# A nanobody against the sulfur transferase LarE

How does a binder grip a surface where charged side chains, exposed backbone and small nonpolar patches lie side by side? Polar groups give up water on binding and need new partners, while nonpolar groups need a close fit. This site on LarE, an ATP-dependent sacrificial sulfur transferase from Geobacteraceae, poses both problems.

Target sequence: MLCSPAYQHLQLLLQERAPLAVAFSGGVDSTLLLKVASDTLGSNCCAVTVDAPYHFRQELADAARFAKQLGVRHLIIPFDPHAVPGLLHNPPNRCYLCKKALLSLCLTTLASCSRSLAPGPWTLADGSTLDDQTAHRPGRKALQELEVRSLLAEAGFTKAAIRTLSKELGLATWDKPAQSCLLTRFPHEYPVTPLELERVERSEAALKQLGFTLVRVRSLGNLARIETDNGERARALLPAIEAACRTAGFEQIELDPVGYRCGSMDQN

Starting nanobody: QVQLVESGGGLVQAGGSLRLSCAASGFPVSERKMAWYRQAPGKEREWVAAIYRSGDETKYADSVKGRFTISRDNAKNTVYLQMNSLKPEDTAVYYCYVPFRRNYWGQGTQVTVSA

Co-folded model of the target and the binder:
Amino acid sequence: MLCSPAYQHLQLLLQERAPLAVAFSGGVDSTLLLKVASDTLGSNCCAVTVDAPYHFRQELADAARFAKQLGVRHLIIPFDPHAVPGLLHNPPNRCYLCKKALLSLCLTTLASCSRSLAPGPWTLADGSTLDDQTAHRPGRKALQELEVRSLLAEAGFTKAAIRTLSKELGLATWDKPAQSCLLTRFPHEYPVTPLELERVERSEAALKQLGFTLVRVRSLGNLARIETDNGERARALLPAIEAACRTAGFEQIELDPVGYRCGSMDQN
Amino acid sequence: QVQLVESGGGLVQAGGSLRLSCAASGFPVSERKMAWYRQAPGKEREWVAAIYRSGDETKYADSVKGRFTISRDNAKNTVYLQMNSLKPEDTAVYYCYVPFRRNYWGQGTQVTVSA
Repeated sequence: MLCSPAYQHLQLLLQERAPLAVAFSGGVDSTLLLKVASDTLGSNCCAVTVDAPYHFRQELADAARFAKQLGVRHLIIPFDPHAVPGLLHNPPNRCYLCKKALLSLCLTTLASCSRSLAPGPWTLADGSTLDDQTAHRPGRKALQELEVRSLLAEAGFTKAAIRTLSKELGLATWDKPAQSCLLTRFPHEYPVTPLELERVERSEAALKQLGFTLVRVRSLGNLARIETDNGERARALLPAIEAACRTAGFEQIELDPVGYRCGSMDQN
Repeated sequence: QVQLVESGGGLVQAGGSLRLSCAASGFPVSERKMAWYRQAPGKEREWVAAIYRSGDETKYADSVKGRFTISRDNAKNTVYLQMNSLKPEDTAVYYCYVPFRRNYWGQGTQVTVSA
């Protein structure tokens, strides 16, 4: 992969757009982008992570750890979702609203802080892949409006190529499963509270301690609907799953008979 | 091995024009983003203009849009800044810049615009 046309193309794109900030989540895609950007640009790159209350605490801790291991300057920016009217009511366009607000905050912060790193103006890039460009229109609209560059996609990287290269580069994220934010665990148009966010997070953490790696706790009022890729094990462990979710604060627990589905809380 | 050498600065009256040159060595200018920055006395260095690898993509600071033009000549391995309708506030040392793993700057060329 290091001698591939796609990798070489990515390096040329990075060089052209330096100094470069990576919108950094600590996921497989953004970690690969940050690693290649650091190797190519040295101090002319940085990582920027926005800390929203509906992001998983472990994901933020992982992002900080990965940036430190890579030796890349890491800006962590707190975000108040009440600054975006209606976002916590989980509207159908929440992905656009969230992405627009978070990326705008990144750009504003970079404009105010760039003197300590390299002279601006900085380019902001995210970890979107070719595969992502066919999945969700609303978030991509925010990227286009803010001129955020999706350099992995521009260089022709698929998710499979990203994982292969990540493994070759020794990145711990190479086999890390995707992790969407806590808002995806709720129906659209549901006003989400901080206590409900914590309840879902605690429940998923407890289920991971039971040995589930791909698991989602969908929150439907007092009902927790469990999605997992291992339904047979979930049925075998149902009493422990019920106890864990009740300890977290749910009253009713059910296993989703279909299993894990991306976007299961979205309408038709 | 990367070197940038600016030339073309001088004293000019307000409303006049100058063309700055940045001769590059150690890399082809066609393969990199190149930019001009300036630093007025007592101020921080500020970005002025950039030209990207395609050559058709250029960007300008708001303070110079419509007056300055960045261009390049690949055969001479040189980047230019054509400065028209100069104002006293354009007085500064102008630097050519290319970002690799290190930042490379030229020595600067003084532009002085008299009222």

Numbering is sequential along each chain, with no antibody scheme applied. Every structure and binding verdict here comes from computation rather than experiment.

In the starting model, the nanobody's CDR1 and CDR2 loops meet target residues Q15 to A18, at the end of a helix. CDR3 reaches the target's A18 and the stretch from S38 to N44, while the framework lies against its P119, G120 and P121. Every swap is in the nanobody, and each mutant is compared with the baseline, the best design so far.

## CDR3 and the target's S38 to N44 stretch

What does R to Y at position 101 do? The mutant underperforms in silico. In the baseline, this CDR3 arginine hydrogen-bonds to the backbone of target S38 and D39 and rests against L41. Tyrosine cannot offer the same spread of hydrogen-bond donors, but the mutant has no reliable docking geometry in which to check that explanation.

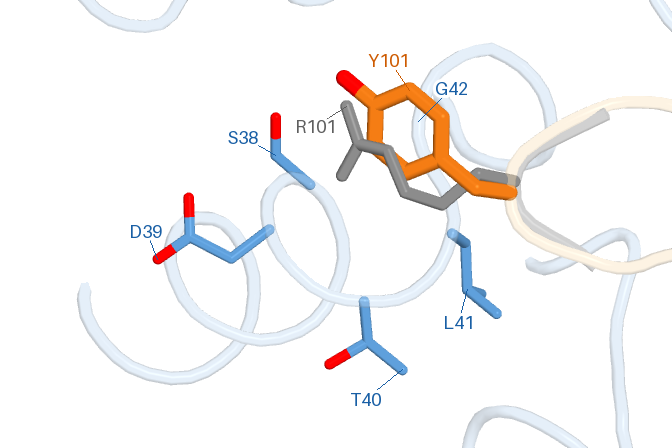
R to Y at position 101 beside target S38 to G42, with the old side chain gray, the new one orange and the target's residues blue. These views use one predicted model apiece and draw its polar contacts as dashes; the text follows the consensus of the predictions, so the two can differ.

What about K to R at position 33 together with R to T at position 101? Computed binding goes down. The baseline's K33, in CDR1, lies against target E16 and hydrogen-bonds to the backbone of A18. Arginine keeps that charge in a bulkier form, while threonine at 101 is probably too short to reach the target's S38 and D39. The complex is too uncertain to interpret, and either swap could be responsible.

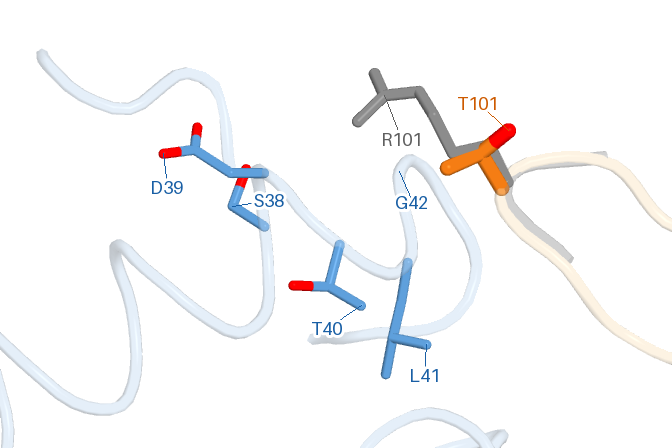
R to T at position 101, near target S38 to G42.

How does N to D at position 103 fare? It comes out behind in the prediction. The CDR3 asparagine hydrogen-bonds to target N44. Aspartate has nearly the same shape but trades a donor for a negative charge, which may suit this spot poorly. That remains an inference, since the mutant's placement is unresolved.

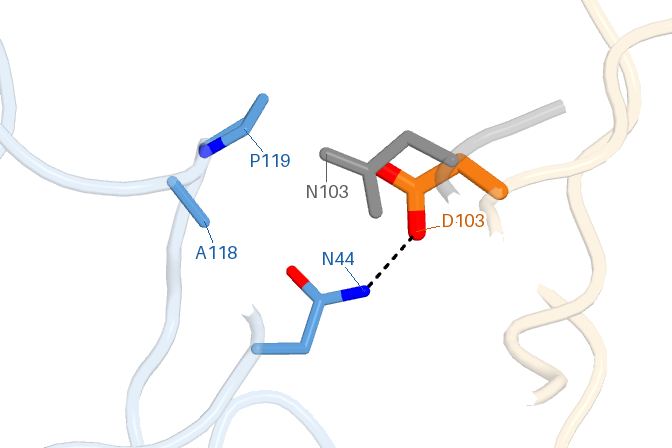
N to D at position 103, with target N44, A118 and P119.

What follows from R to K at position 32 plus R to N at position 101? The modelled interface deteriorates. The baseline's R32, in CDR1, packs and hydrogen-bonds with target Q15, while its R101 reaches the backbone of target S38 and D39. Both replacements are shorter and have fewer donors, but no dependable pose shows which contacts suffer.

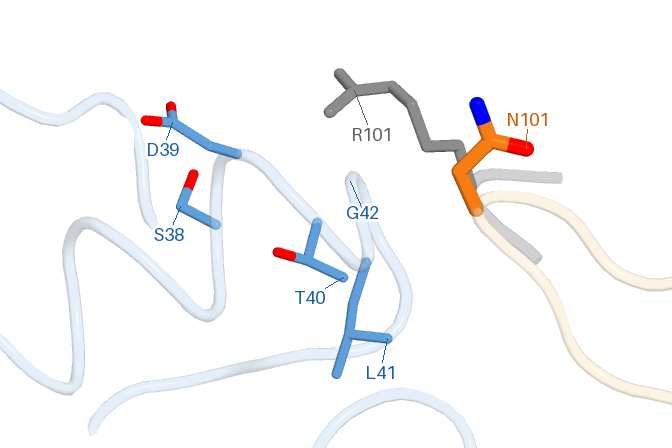
R to N at position 101, alongside target S38 to G42.

And Y to K at position 97 with N to E at position 103? This pair underperforms in silico, and the starting design remains the baseline. Its Y97, at the base of CDR3, grazes target P19, N44 and P119, and its N103 bonds to N44. The swaps put two charges beside uncharged target residues, which could be costly, though the binding geometry is again unclear.

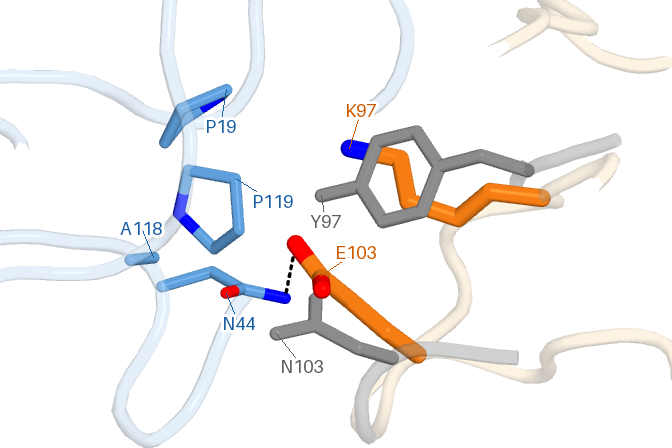
Y to K at position 97 and N to E at position 103, near target P19, N44, A118 and P119.

What happens with F to G at position 100? The mutant comes out ahead in the prediction and becomes the baseline. This CDR3 residue hydrogen-bonds to target N44 through its backbone, so glycine keeps the bond. The ring has no steady packing partner, and removing it may let the loop settle more comfortably. The gain comes despite the loss of the hydrogen bond from nanobody R32 to target Q15.

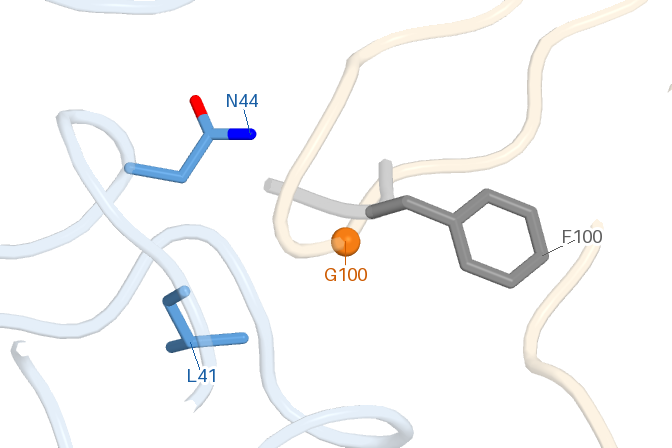
F to G at position 100, with target L41 and N44.

## CDR2, CDR3 and the target's E16 to P19 stretch

What comes of D to S at position 56 combined with P to I at position 99? Computed binding goes up sharply, and both swaps are carried forward. Position 56, in CDR2, has no lasting contact before or after. In CDR3, P99 packs only against target A18, whereas isoleucine covers A18, P19 and N44. Nanobody R101 also gains a backbone hydrogen bond to target N44. A branched nonpolar side chain filling this patch is a plausible cause, but the two swaps are not separated.

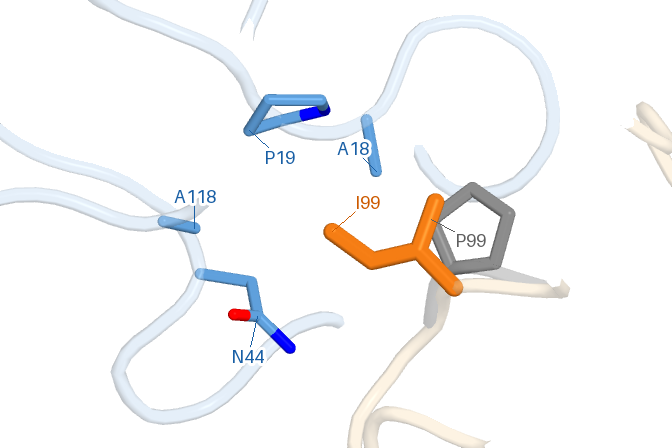
P to I at position 99, among target A18, P19, N44 and A118.

How does the complex respond to S to D at position 54? The modelled interface deteriorates badly. This CDR2 serine makes no regular contact, while aspartate just brushes target E16. Repulsion between the two carboxylates is a reasonable guess, especially as nanobody E57 already sits near E16.

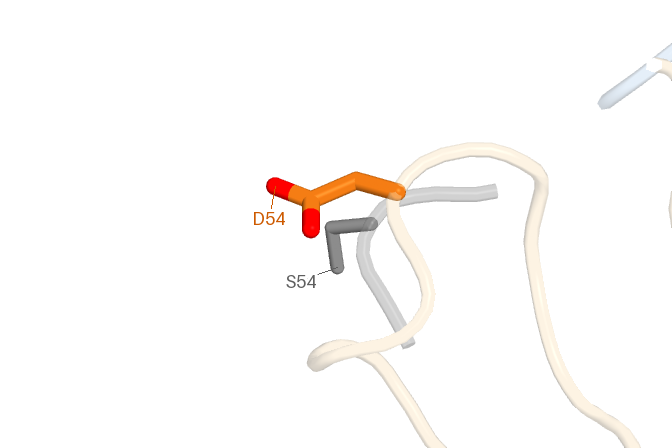
S to D at position 54, with no target residue close enough to be drawn.

## CDR3 around target N44

What is the effect of R to P at position 102? The mutant falls far behind in the prediction. The arginine only skims target N44, and proline has no steady contact. Elsewhere, nanobody R101 loses its backbone bond to target N44, and nanobody K33 stops packing against target E16. Proline restricts the backbone and lacks an amide hydrogen, so it may distort CDR3.

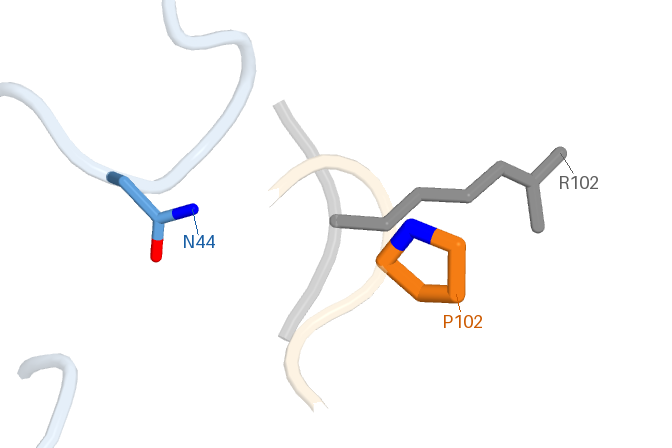
R to P at position 102, next to target N44.

Where does N to S at position 103 lead? It outperforms the baseline in silico and takes its place. Serine gives up the hydrogen bond to target N44 and keeps only a light touch there. Meanwhile, nanobody R32 now packs against target Q15, and nanobody Y97 against target P119. A small neutral residue may let the surrounding surfaces fit better, which would also be consistent with the setbacks of the two acidic mutants.

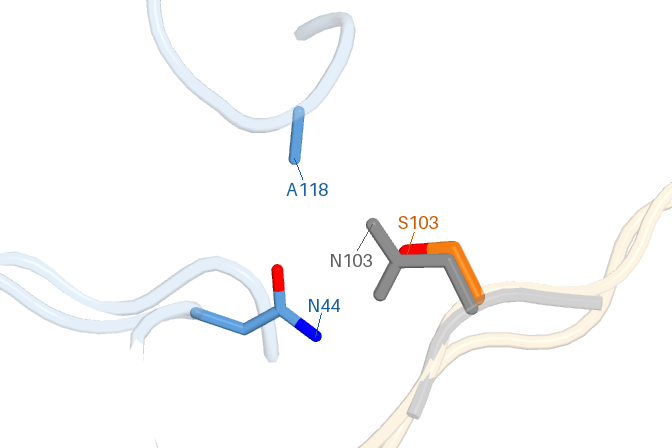
N to S at position 103, with target N44 and A118.

## CDR1 and CDR3 along the target's two helix ends

What results from P to T at position 28 together with R to Y at position 101? Computed binding is about level, so the baseline stays. Position 28, in CDR1, has no stable contact either way. Tyrosine at 101 drops the hydrogen bond to the backbone of target D39, but lies across T40, L41 and G42 and keeps the backbone bond to N44. The broader packing may offset both that loss and the loss of nanobody Y97's packing against target P119.

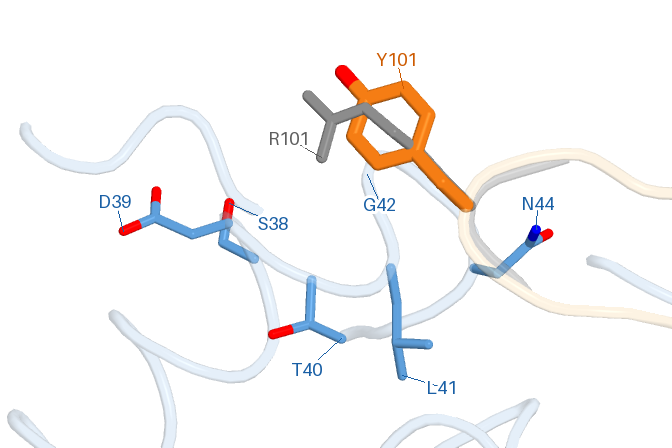
R to Y at position 101, beside target S38 to G42 and N44.

How do R to H at position 32 and G to T at position 100 play out? The mutant underperforms by a wide margin in silico. Histidine loses the arginine's packing with target Q15. Threonine loses the glycine's backbone bond to target N44 and merely grazes L41. Nanobody K33 and R101 also stop packing against target E16 and L41, respectively. A branched residue may strain CDR3 at position 100, but the CDR1 swap could also be to blame.

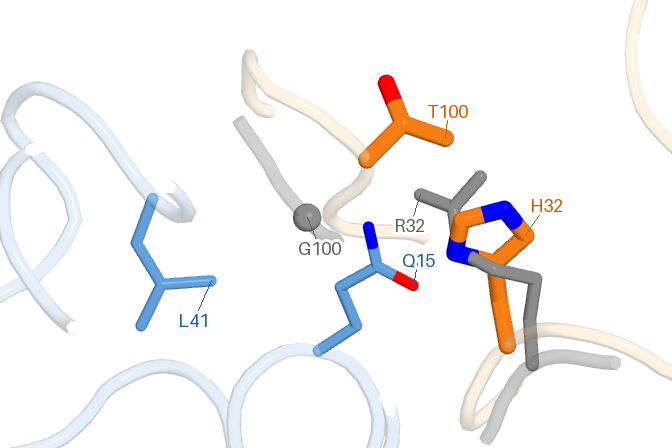
R to H at position 32 and G to T at position 100, with target Q15 and L41.

What of E to S at position 31 with I to P at position 99? Computed binding drops steeply. In CDR1, serine loses the glutamate's faint touch on target Q15. Proline shrinks the packing at 99 from target A18, P19 and N44 to A18 alone. Nanobody R101 loses its backbone bond to target N44 and nanobody R32 leaves target Q15, although framework Y37 gains packing with target G120. This mirrors the earlier gain and strengthens the case for isoleucine, without isolating it.

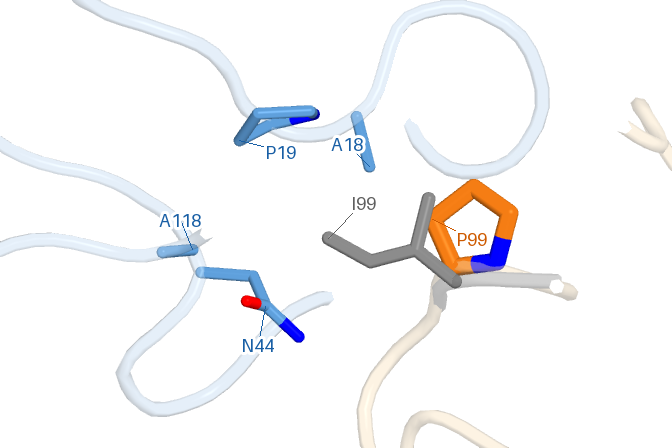
I to P at position 99, near target A18, P19, N44 and A118.

How does R to Y at position 101 behave alone on the present baseline? The modelled interface holds roughly steady, and arginine is retained. The ring trades the hydrogen bond to target D39 for packing across D39 to G42. The backbone bond to target N44 survives, while nanobody Y97 again loses its packing with target P119. The same swap is unfavorable in the starting design, so its predicted effect depends on the surrounding sequence.

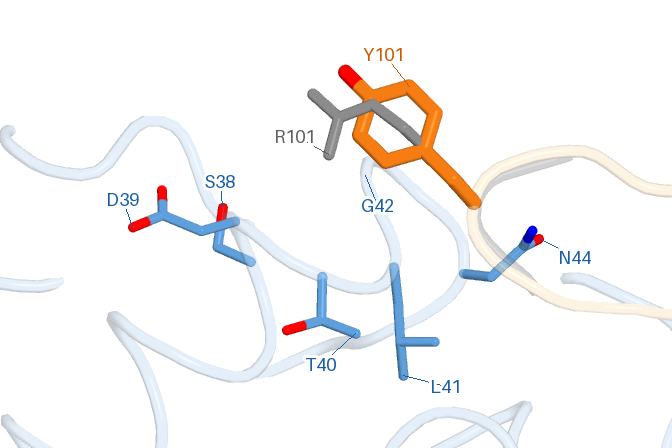
R to Y at position 101 as a single swap, with target S38 to G42 and N44.

And R to Q at position 101? The mutant comes out well behind in the prediction. Glutamine keeps the arginine's hydrogen bonds with target D39 and N44 and its packing against L41, so the contacts do not explain the drop. Lost charge alone is unconvincing, because neutral tyrosine is tolerated on this baseline. A large, flat side-chain group may be what matters.

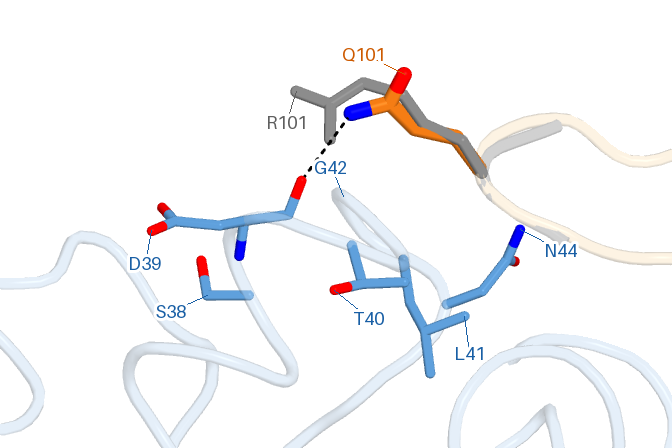
R to Q at position 101, beside target S38 to G42 and N44.

## What the target wants from a binder

The best design carries D to S at position 56, P to I at position 99, F to G at position 100 and N to S at position 103. It far outperforms the starting nanobody in silico, and its interface is predicted with confidence.

Final nanobody: QVQLVESGGGLVQAGGSLRLSCAASGFPVSERKMAWYRQAPGKEREWVAAIYRSGSETKYADSVKGRFTISRDNAKNTVYLQMNSLKPEDTAVYYCYVIGRRSYWGQGTQVTVSA

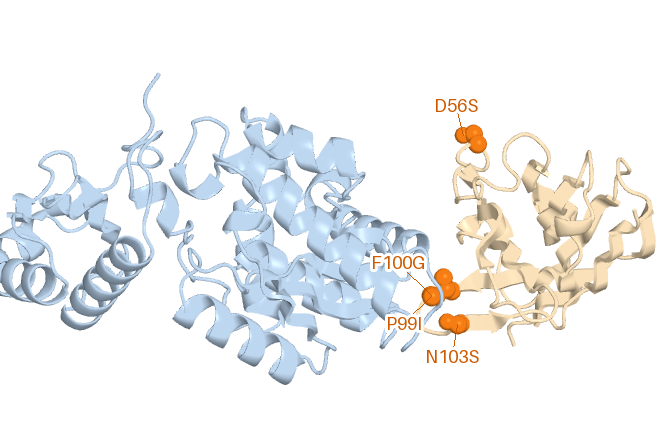
The whole final complex, with the target pale blue, the nanobody pale orange and the side chains that differ from the start as orange spheres.

The predictions favor a CDR3 that packs against target A18, P19 and L41 and bonds to N44 through its own backbone. On the nanobody, that means a branched nonpolar residue such as isoleucine at 99, glycine at 100, a large side chain such as arginine or tyrosine at 101, and a small neutral serine at 103.

The rest of the modelled interface is less thoroughly probed. Nanobody R32, K33, Y52 and R53 cover target Q15 to A18, with salt bridges from nanobody R53 to target E16 and from nanobody E57 to target R17. The nanobody's aromatic Y37, W47, Y97 and W105 meet the target's P119 to P121 loop.

The predictions disfavor aspartate at nanobody positions 54 and 103, proline at 102 and glutamine at 101. With less certainty, because they come from paired swaps, they also argue against proline at 99, threonine at 100, short side chains at 101, and replacing R32, K33 or Y97.